Editing an Antibody Fv Against an AsnC/Lrp Ligand-Binding Domain

The target is a transcription regulator AsnC/Lrp ligand binding domain-containing protein from Thermofilaceae, and the sequence used may be one domain of it. Proteins of this family regulate transcription, often in response to small molecules such as amino acids.

Target sequence: MSEKITVYILVNTQVGKEDEVLKAIRSMEFVEEAYVVYGEFDIIAKLKLPALELLEQAVSNIRKMGGVTKTSTLITSSR

The binder is an antibody Fv, with a heavy-chain variable domain (HC) and a light-chain variable domain (LC). Residues are numbered sequentially along each chain.

Starting design: VH: EVQLVQSGAEVKKPGSSVKVSCKASGYTFLSPRSHWVRQAPGQGLEWIGYIDLKVGEPKYAQKFQGRVTLTSDKSTSTAYMELSSLRSEDTAVYYCAREHPGEPFLAVWGQGTTVTVSS VL: DIQMTQSPSSLSASVGDRVTITCRASEHISIVVSWYQQKPGKVPKLLIYNAKYLEEGVPSRFSGSGSGTDFTLTISSLQPEDVATYYCQHYLNLPRTFGQGTRLEIK

Predicted complex (target, then binder):
């Protein structure tokens, strides 16, 4: 049975780019769900990764999207 | 158990279009991505694209961009692939396939639809 | 685009033999490789996912290994019903490219 690593990526966007960025994030591999949110960040994305080494590429891909200004990554504990 | 049932074989002339359907039955709401793959006679598997049935958003391999249109009908759990401007090299078996939930690999395959393009 | 190159293109082996088929990615893809079996006249069937995990119902004589760019599908003791073409596919990103296939036959 494959064991997955759950990661949350918090994303800030330029004003008015939230829906564009959300759509792009939702189309990425390993993204289980993503939402526009209120608060310090504009978008939260939940990823299920088959290997931790895939996280760097996922973060890089989000940061390259037009309208993304900041990302913050939370790697879940096994607890 | 998930089954994918595709529409029947098609014989088409060059320059025409074909539309293939793929209907899911059983436990299909866990992954909304419906993929399309083709296989020319004696050849390997070629990925065409997918459509997300939940939001209706397609993604295409570059080779097919502009000639293929993926659509869906969420109410009937049916995905469609339309290929236009058909050529003889489009002769192939066209498969639909679905992912396991949260897994981007192709767990369930339809029976295939043979499309023959000849003059 | 990421290319997947399989080796060999075809092979012939005897029942009971250990069979090894390889797949090489043109760039690092971690473990995100699946293997498919297509028996003559049949639709493709998923065998292995995430490089090494067996899909439910797949016989234990099948195994997978590899990470990065080099991946292997192994049949520990070849059976007559294993006559098929085997394909690898990556799913790191789009397009989801398949290898060209390896045709396996019984001597």
């Amino acid at each position: 049975m494959s064991e997955k690593i759950t990661v949350y990526i918090l994303v800030n966007t330029q004003v008015g780019k939230e829906d564009e960025v959300l759509k792009a994030i939702r189309s990425m591999e390993f993204v289980e769900e993503a939402y526009v949110v209120y608060g310090e960040f504009d978008i939260i994305a939940k990823l299920k990764l088959p290997a931790l080494e895939l996280l760097e590429q996922a973060v890089s891909n989000i940061r390259k999207m037009g309208g993304v200004t900041k990302t913050s990554t939370l790697i879940t504990s096994s607890r | 158990e998930v089954q994918l049932v595709q529409s029947g074989a098609e014989v088409k002339k060059p320059g025409s279009s074909v539309k293939v359907s793929c209907k899911a039955s059983g436990y299909t709401f866990l992954s909304p991505r419906s993929h399309w793959v083709r296989q020319a006679p004696g050849q390997g598997l070629e990925w065409i694209g997918y459509i997300d049935l939940k939001v209706g958003e397609p993604k295409y391999a570059q080779k097919f961009q502009g000639r293929v249109t993926l659509t869906s009908d969420k109410s009937t759990s049916t995905a469609y692939m339309e290929l236009s401007s058909l050529r003889s090299e489009d002769t192939a078996v066209y498969y639909c396939a679905r992912e396991h939930p949260g897994e981007p690999f192709l767990a369930v395959w339809g029976q295939g639809t043979t499309v023959t393009v000849s003059s | 685009d990421i290319q997947m190159t399989q080796s060999p293109s075809s092979l012939s082996a005897s029942v009971g033999d250990r069979v090894t088929i390889t797949c090489r990615a043109s760039e690092h893809i971690s473990i995100v490789v699946s293997w498919y079996q297509q028996k003559p006249g049949k639709v493709p069937k998923l065998l292995i996912y995430n490089a090494k995990y067996l899909e439910e119902g797949v016989p234990s004589r099948f195994s997978g290994s590899g990470s990065g760019t080099d991946f292997t599908l192994t049949i520990s003791s070849l059976q007559p019903e294993d006559v098929a073409t085997y394909y690898c596919q990556h799913y790191l990103n789009l397009p989801r490219t398949f290898g060209q296939g390896t045709r396996l036959e019984i001597k």

The site combines several kinds of surface. One helix offers Lys23, Arg26 and Ser27, and a loop running from Met28 to Val31 follows it, with Glu29 and Phe30 exposed. Next comes a strand containing Glu32, Glu33, Ala34 and Tyr35. A second helix contributes Glu53, Leu54 and Gln57, with Pro50 and Ala51 just before it, and the chain start adds Met1, Ser2 and Lys4. Charge therefore sits beside greasy patches.

Nothing here was tested in the laboratory: a model predicted the structures, and its own rating of each interface decided whether an edit was called helpful or harmful. Each variant was compared with the running best, which changed only when a variant was predicted to improve on it.

1. The first variant changed LC Leu92 to Pro, in the third light-chain loop, and was expected to hurt badly, so the starting design remained the running best. Leu92 had rested against the target's Gln57. With Pro92, the model no longer placed the antibody with confidence. Proline restricts the backbone, which may have disturbed the loop.

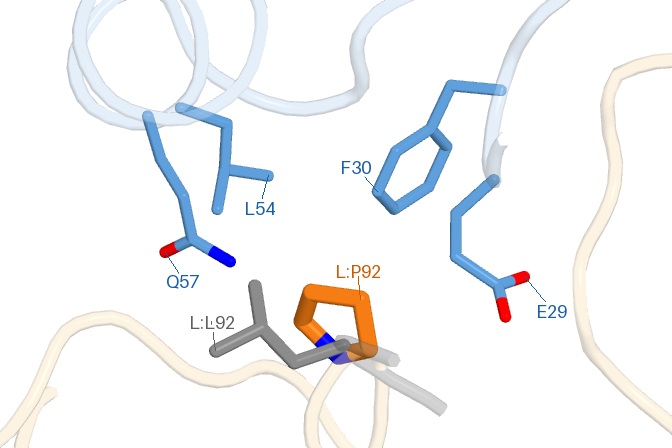
Close-up of LC Leu92 to Pro, with the old side chain in gray, the new one in orange and the target's Glu29, Phe30, Leu54 and Gln57 in blue. Dashes in these pictures mark polar contacts in a single prediction; only those that persist from model to model count as bonds in the text.

2. LC Ser30 to Pro, in the first light-chain loop, was also expected to do great harm and was not kept. Ser30 had hydrogen-bonded to the target's Glu53 and lain against Glu53 and Leu54. Once again the predicted pose lost its confidence. Proline has no hydroxyl, so the loss of that hydrogen bond probably contributed.

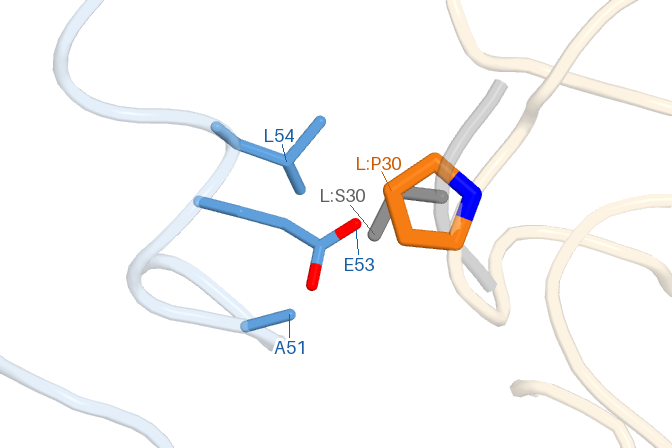
Close-up of LC Ser30 to Pro, with the target's Ala51, Glu53 and Leu54.

3. In the second heavy-chain loop, HC Val55 to Tyr was expected to help, and it became part of the running best. Val55 had made no steady contact, whereas Tyr55 lay against the target's Arg26. Nearby, HC Arg33 gained a hydrogen bond to the backbone of Arg26, and HC Lys54 gained a salt bridge with Glu33 and a hydrogen bond to Tyr35. The larger aromatic side chain plausibly covered surface that valine could not.

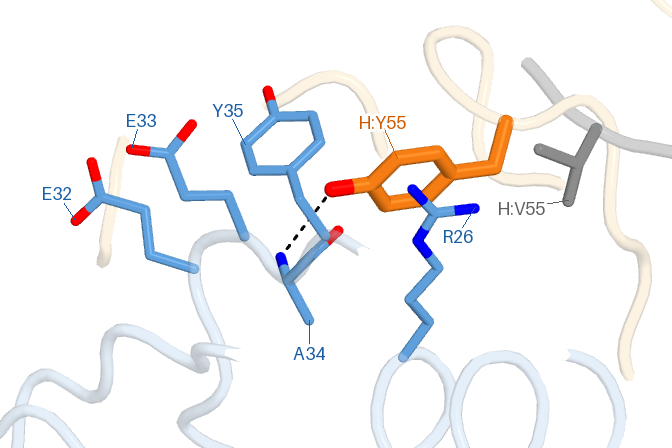
Close-up of HC Val55 to Tyr, with the target's Arg26, Glu32, Glu33, Ala34 and Tyr35.

4. LC Arg96 to Gly, in the third light-chain loop, was expected to hurt, and Arg96 stayed. The arginine had formed a salt bridge with the target's Glu29; glycine made no steady contact. Contacts with Met1 from HC Glu103 and LC Tyr49 also disappeared. Glycine cannot replace the lost positive charge, which probably explains at least part of the decline.

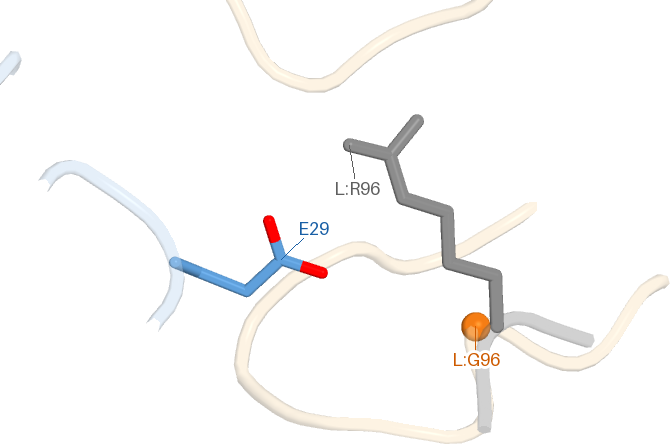
Close-up of LC Arg96 to Gly, with the target's Glu29.

5. Position 30 came up again with LC Ser30 to Gly, and the predicted effect was severe harm; serine was retained. In place of a hydrogen bond to the target's Glu53 and contact with Leu54, Gly30 only grazed Glu53. Like proline, glycine lacks the hydroxyl, so both results fit a need for that polar group.

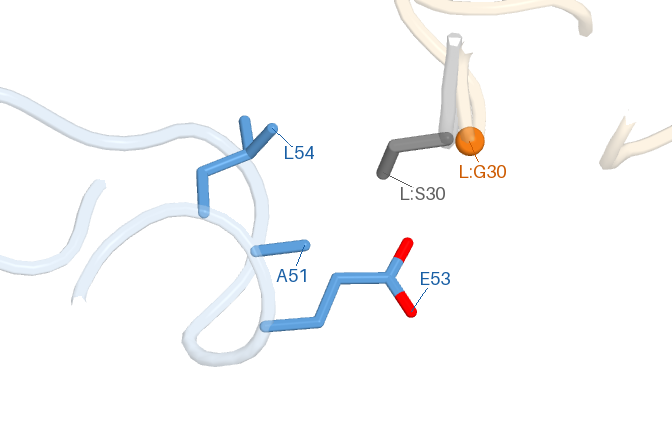
Close-up of LC Ser30 to Gly, with the target's Ala51, Glu53 and Leu54.

6. This variant paired LC Tyr49 to Phe, in the framework, with LC Leu92 to Phe. Together they were expected to make little difference, and neither was carried forward. Phe49 lost the hydrogen bond to the backbone of the target's Met1 and only brushed Ser2, while Phe92 kept Gln57 and added Leu54. Gains and losses may have cancelled, but the pair cannot show what either edit did alone.

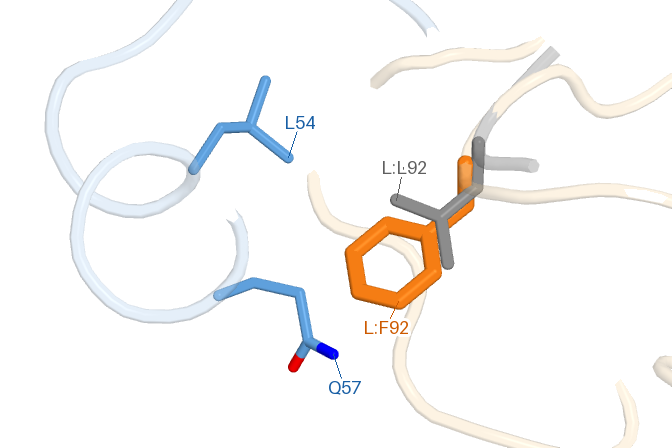
Close-up of LC Leu92 to Phe, with the target's Leu54 and Gln57.

7. HC Arg33 to Asp, in the first heavy-chain loop, was expected to be highly damaging, and the running best was unchanged. Arg33 had hydrogen-bonded to the backbone of the target's Arg26 and Met28 and formed a salt bridge with Glu29. The variant had no confidently predicted pose. Aspartate puts a negative charge where the partner was Glu29, so repulsion is a likely factor.

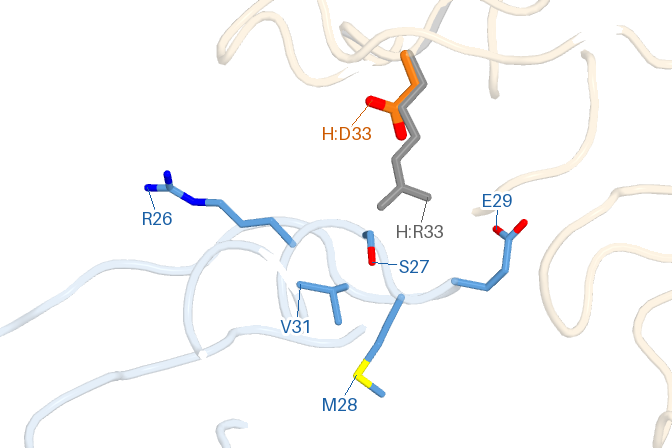
Close-up of HC Arg33 to Asp, laid onto the earlier design's pose, with the target's Arg26, Ser27, Met28, Glu29 and Val31.

8. Swapping LC Arg96 to Phe was expected to hurt, so arginine held its place. Phe96 still leaned on the target's Glu29, but the salt bridge was gone. HC Arg33 also lost its hydrogen bonds to the backbone of Arg26 and Met28, and HC Lys54 lost the one to Tyr35. As with glycine, the missing positive charge offers a consistent explanation.

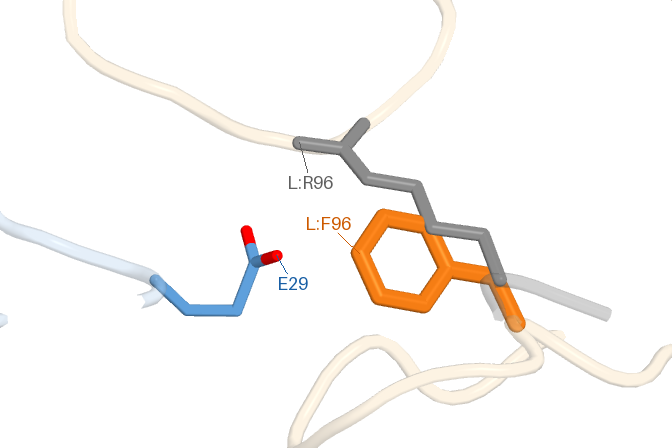
Close-up of LC Arg96 to Phe, with the target's Glu29.

9. A large loss was predicted for LC Tyr91 to Asn, in the third light-chain loop, and the edit was dropped. Tyr91 had lain against the target's Phe30; Asn91 made only slight contact with Glu29 and Phe30. LC Tyr53 picked up Met1, but other contacts with Met1 and Ala51 vanished. Asparagine is small and polar, probably a poor substitute for an aromatic ring beside phenylalanine.

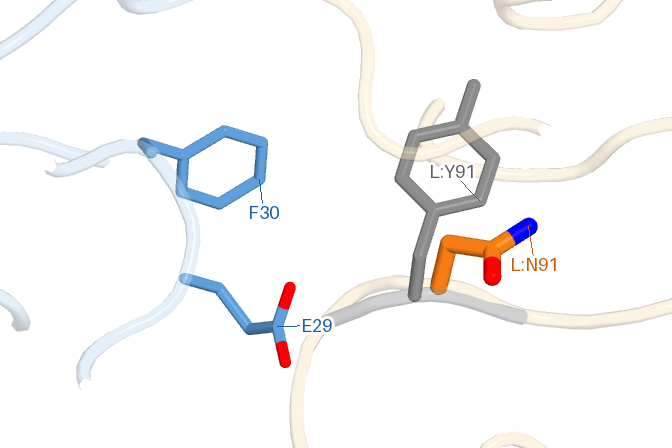
Close-up of LC Tyr91 to Asn, with the target's Glu29 and Phe30.

10. HC Tyr55 to Glu tested a charge at the position edited earlier, and it was expected to hurt; Tyr55 remained. Glu55 did form a salt bridge with the target's Arg26. However, HC Lys54 lost its contacts with Glu33 and Tyr35, and HC Lys59 lost Ser27. The new charge pair apparently did not compensate for losing the aromatic ring and these neighboring contacts.

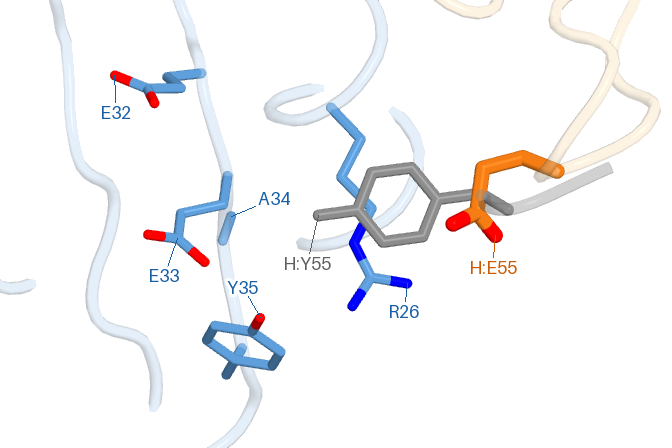
Close-up of HC Tyr55 to Glu, with the target's Arg26, Glu32, Glu33, Ala34 and Tyr35.

11. With HC Arg33 to Asn, the expected harm was again large, and Arg33 was kept. Asn33 made no steady contact, so the salt bridge with the target's Glu29 and the hydrogen bonds to the backbone of Arg26 and Met28 were all lost. Asparagine is shorter and uncharged. Together with the aspartate result, this suggests that arginine's positive charge matters here.

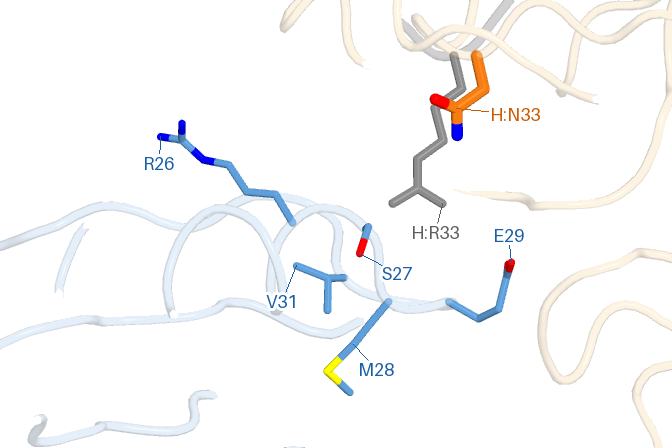
Close-up of HC Arg33 to Asn, with the target's Arg26, Ser27, Met28, Glu29 and Val31.

12. HC Lys54 to His, in the second heavy-chain loop, was expected to hurt and went no further. Lys54 had joined the target's Glu33 in a salt bridge and hydrogen-bonded to Tyr35, while His54 held neither. Histidine is shorter and usually mostly uncharged at neutral pH, which may explain the loss.

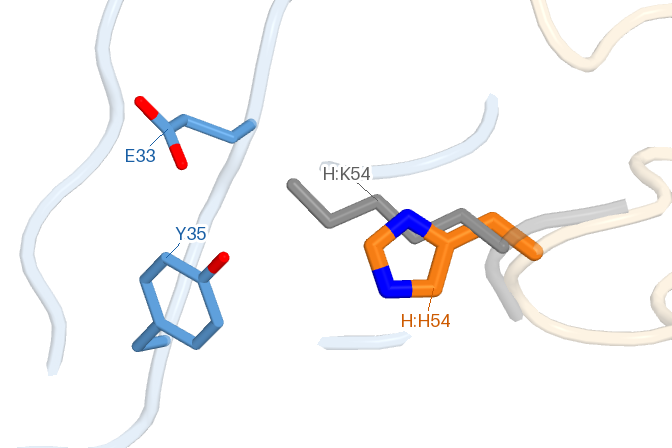
Close-up of HC Lys54 to His, with the target's Glu33 and Tyr35.

13. HC Lys54 to Thr was combined with LC Arg96 to Gly, and the pair was expected to hurt greatly; neither edit was adopted. Both positions lost steady contact, ending the salt bridges with the target's Glu33 and Glu29. HC Tyr55 gained a hydrogen bond to Arg26, without rescuing the prediction. Arg96 to Gly alone had been predicted less harmful, so losing both positive charges may be worse than losing one, though threonine was never tried alone.

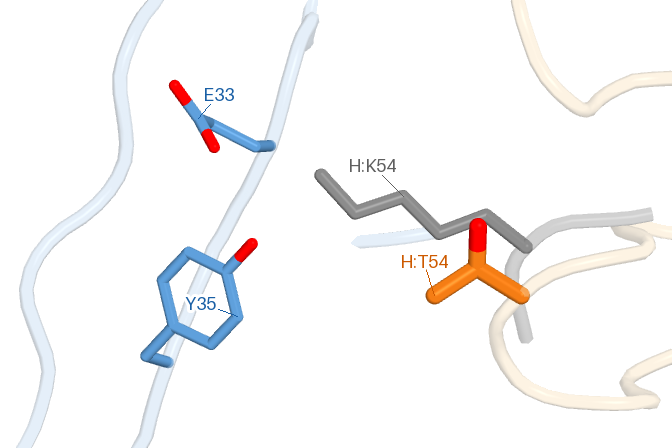
Close-up of HC Lys54 to Thr, with the target's Glu33 and Tyr35.

14. HC Tyr50 to Phe, in the second heavy-chain loop, was expected to help, and the running best now carried Phe50 as well as Tyr55. Tyr50 had made only glancing contact with the target's Arg26 and Ser27; Phe50 settled against Ser27. Some contacts with Met1 were lost, though LC Tyr53 gained one. The less polar ring may suit this close contact better.

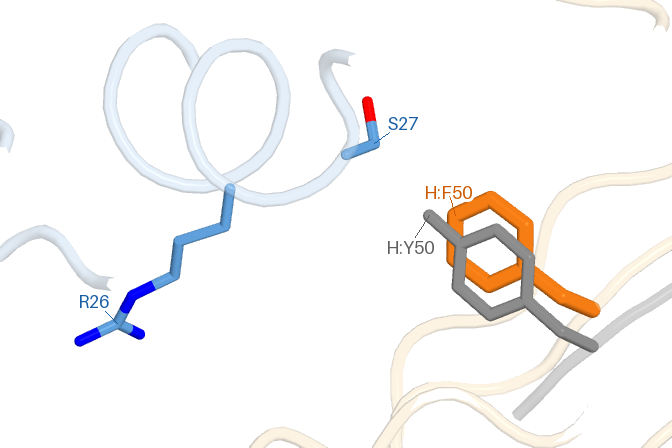
Close-up of HC Tyr50 to Phe, with the target's Arg26 and Ser27.

15. Shortening HC Glu57 to Asp, also in the second heavy-chain loop, was expected to change almost nothing, and glutamate was retained. Glu57 had both touched the target's Lys23 and formed a salt bridge with it. Asp57 kept the contact but not the salt bridge. Since aspartate is also negative, the preserved charge may have softened the loss.

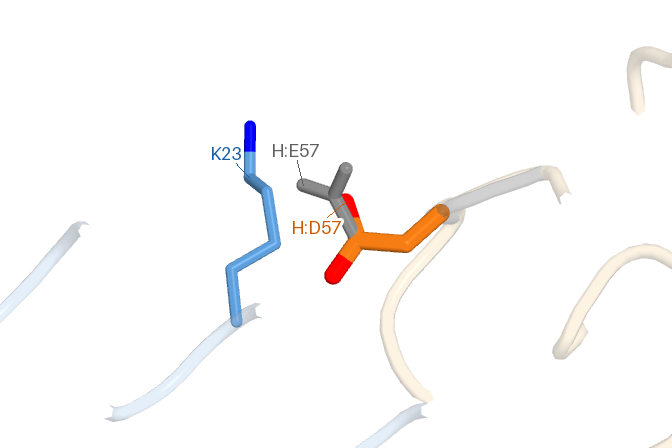
Close-up of HC Glu57 to Asp, with the target's Lys23.

16. Two edits in the third heavy-chain loop, HC His100 to Arg and HC Pro104 to Ala, were made together. The pair was expected to help, and both entered the running best. Neither His100 nor Arg100 made steady contact, and Ala104 stayed against the target's Phe30, as Pro104 had. LC Tyr91 gained contact with Phe30. These contacts do not clearly explain the improvement, nor do they show which edit mattered.

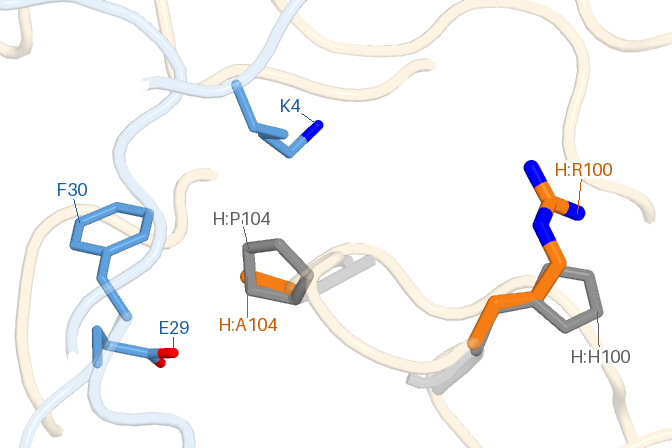
Close-up of HC His100 to Arg and HC Pro104 to Ala, with the target's Lys4, Glu29 and Phe30.

The overall best was this last variant, which carried HC Val55 to Tyr, Tyr50 to Phe, His100 to Arg and Pro104 to Ala. It was predicted to be far better than the starting design, with a confidently modelled interface. Whether it really binds is unknown.

Final design: VH: EVQLVQSGAEVKKPGSSVKVSCKASGYTFLSPRSHWVRQAPGQGLEWIGFIDLKYGEPKYAQKFQGRVTLTSDKSTSTAYMELSSLRSEDTAVYYCARERPGEAFLAVWGQGTTVTVSS VL: DIQMTQSPSSLSASVGDRVTITCRASEHISIVVSWYQQKPGKVPKLLIYNAKYLEEGVPSRFSGSGSGTDFTLTISSLQPEDVATYYCQHYLNLPRTFGQGTRLEIK

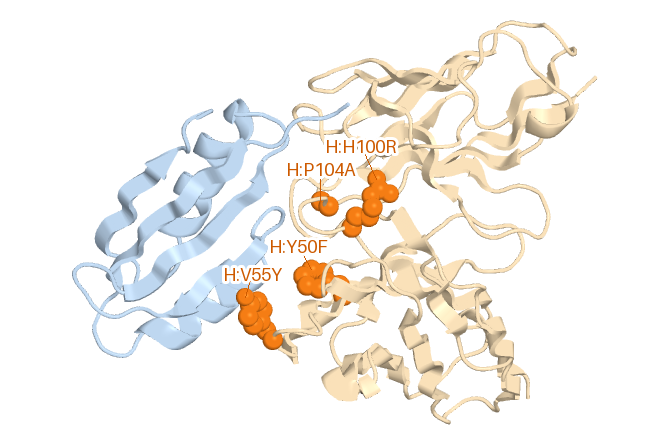
The whole final complex, with the target in pale blue, the binder in pale orange and the side chains that differ from the start as orange spheres.

What this target wants, according to the predictions, is positive charge facing its acidic residues. HC Arg33 seems the most demanding case: Asp and Asn were both expected to be very harmful. LC Arg96 also faces Glu29, and neither Gly nor Phe replaced it well. HC Lys54 suits Glu33 and Tyr35; His was expected to hurt, while Thr was seen only alongside another harmful edit.

Aromatic side chains are favored at HC position 55 beside Arg26, where Tyr was preferred to both Val and Glu, and at LC position 91 beside Phe30, where Asn fared badly. At HC position 50, Phe was favored over Tyr, next to Ser27. LC position 30 favors the small, hydroxyl-bearing Ser near Glu53, and neither Gly nor Pro was tolerated. HC position 57, facing Lys23, appears to accept either acidic residue.

The predictions advise against removing or reversing the positive charges near Glu29, and against proline at LC positions 30 and 92. Phe at LC position 92 remains unresolved because it was tried only with another edit, as do the separate roles of HC Arg100 and Ala104.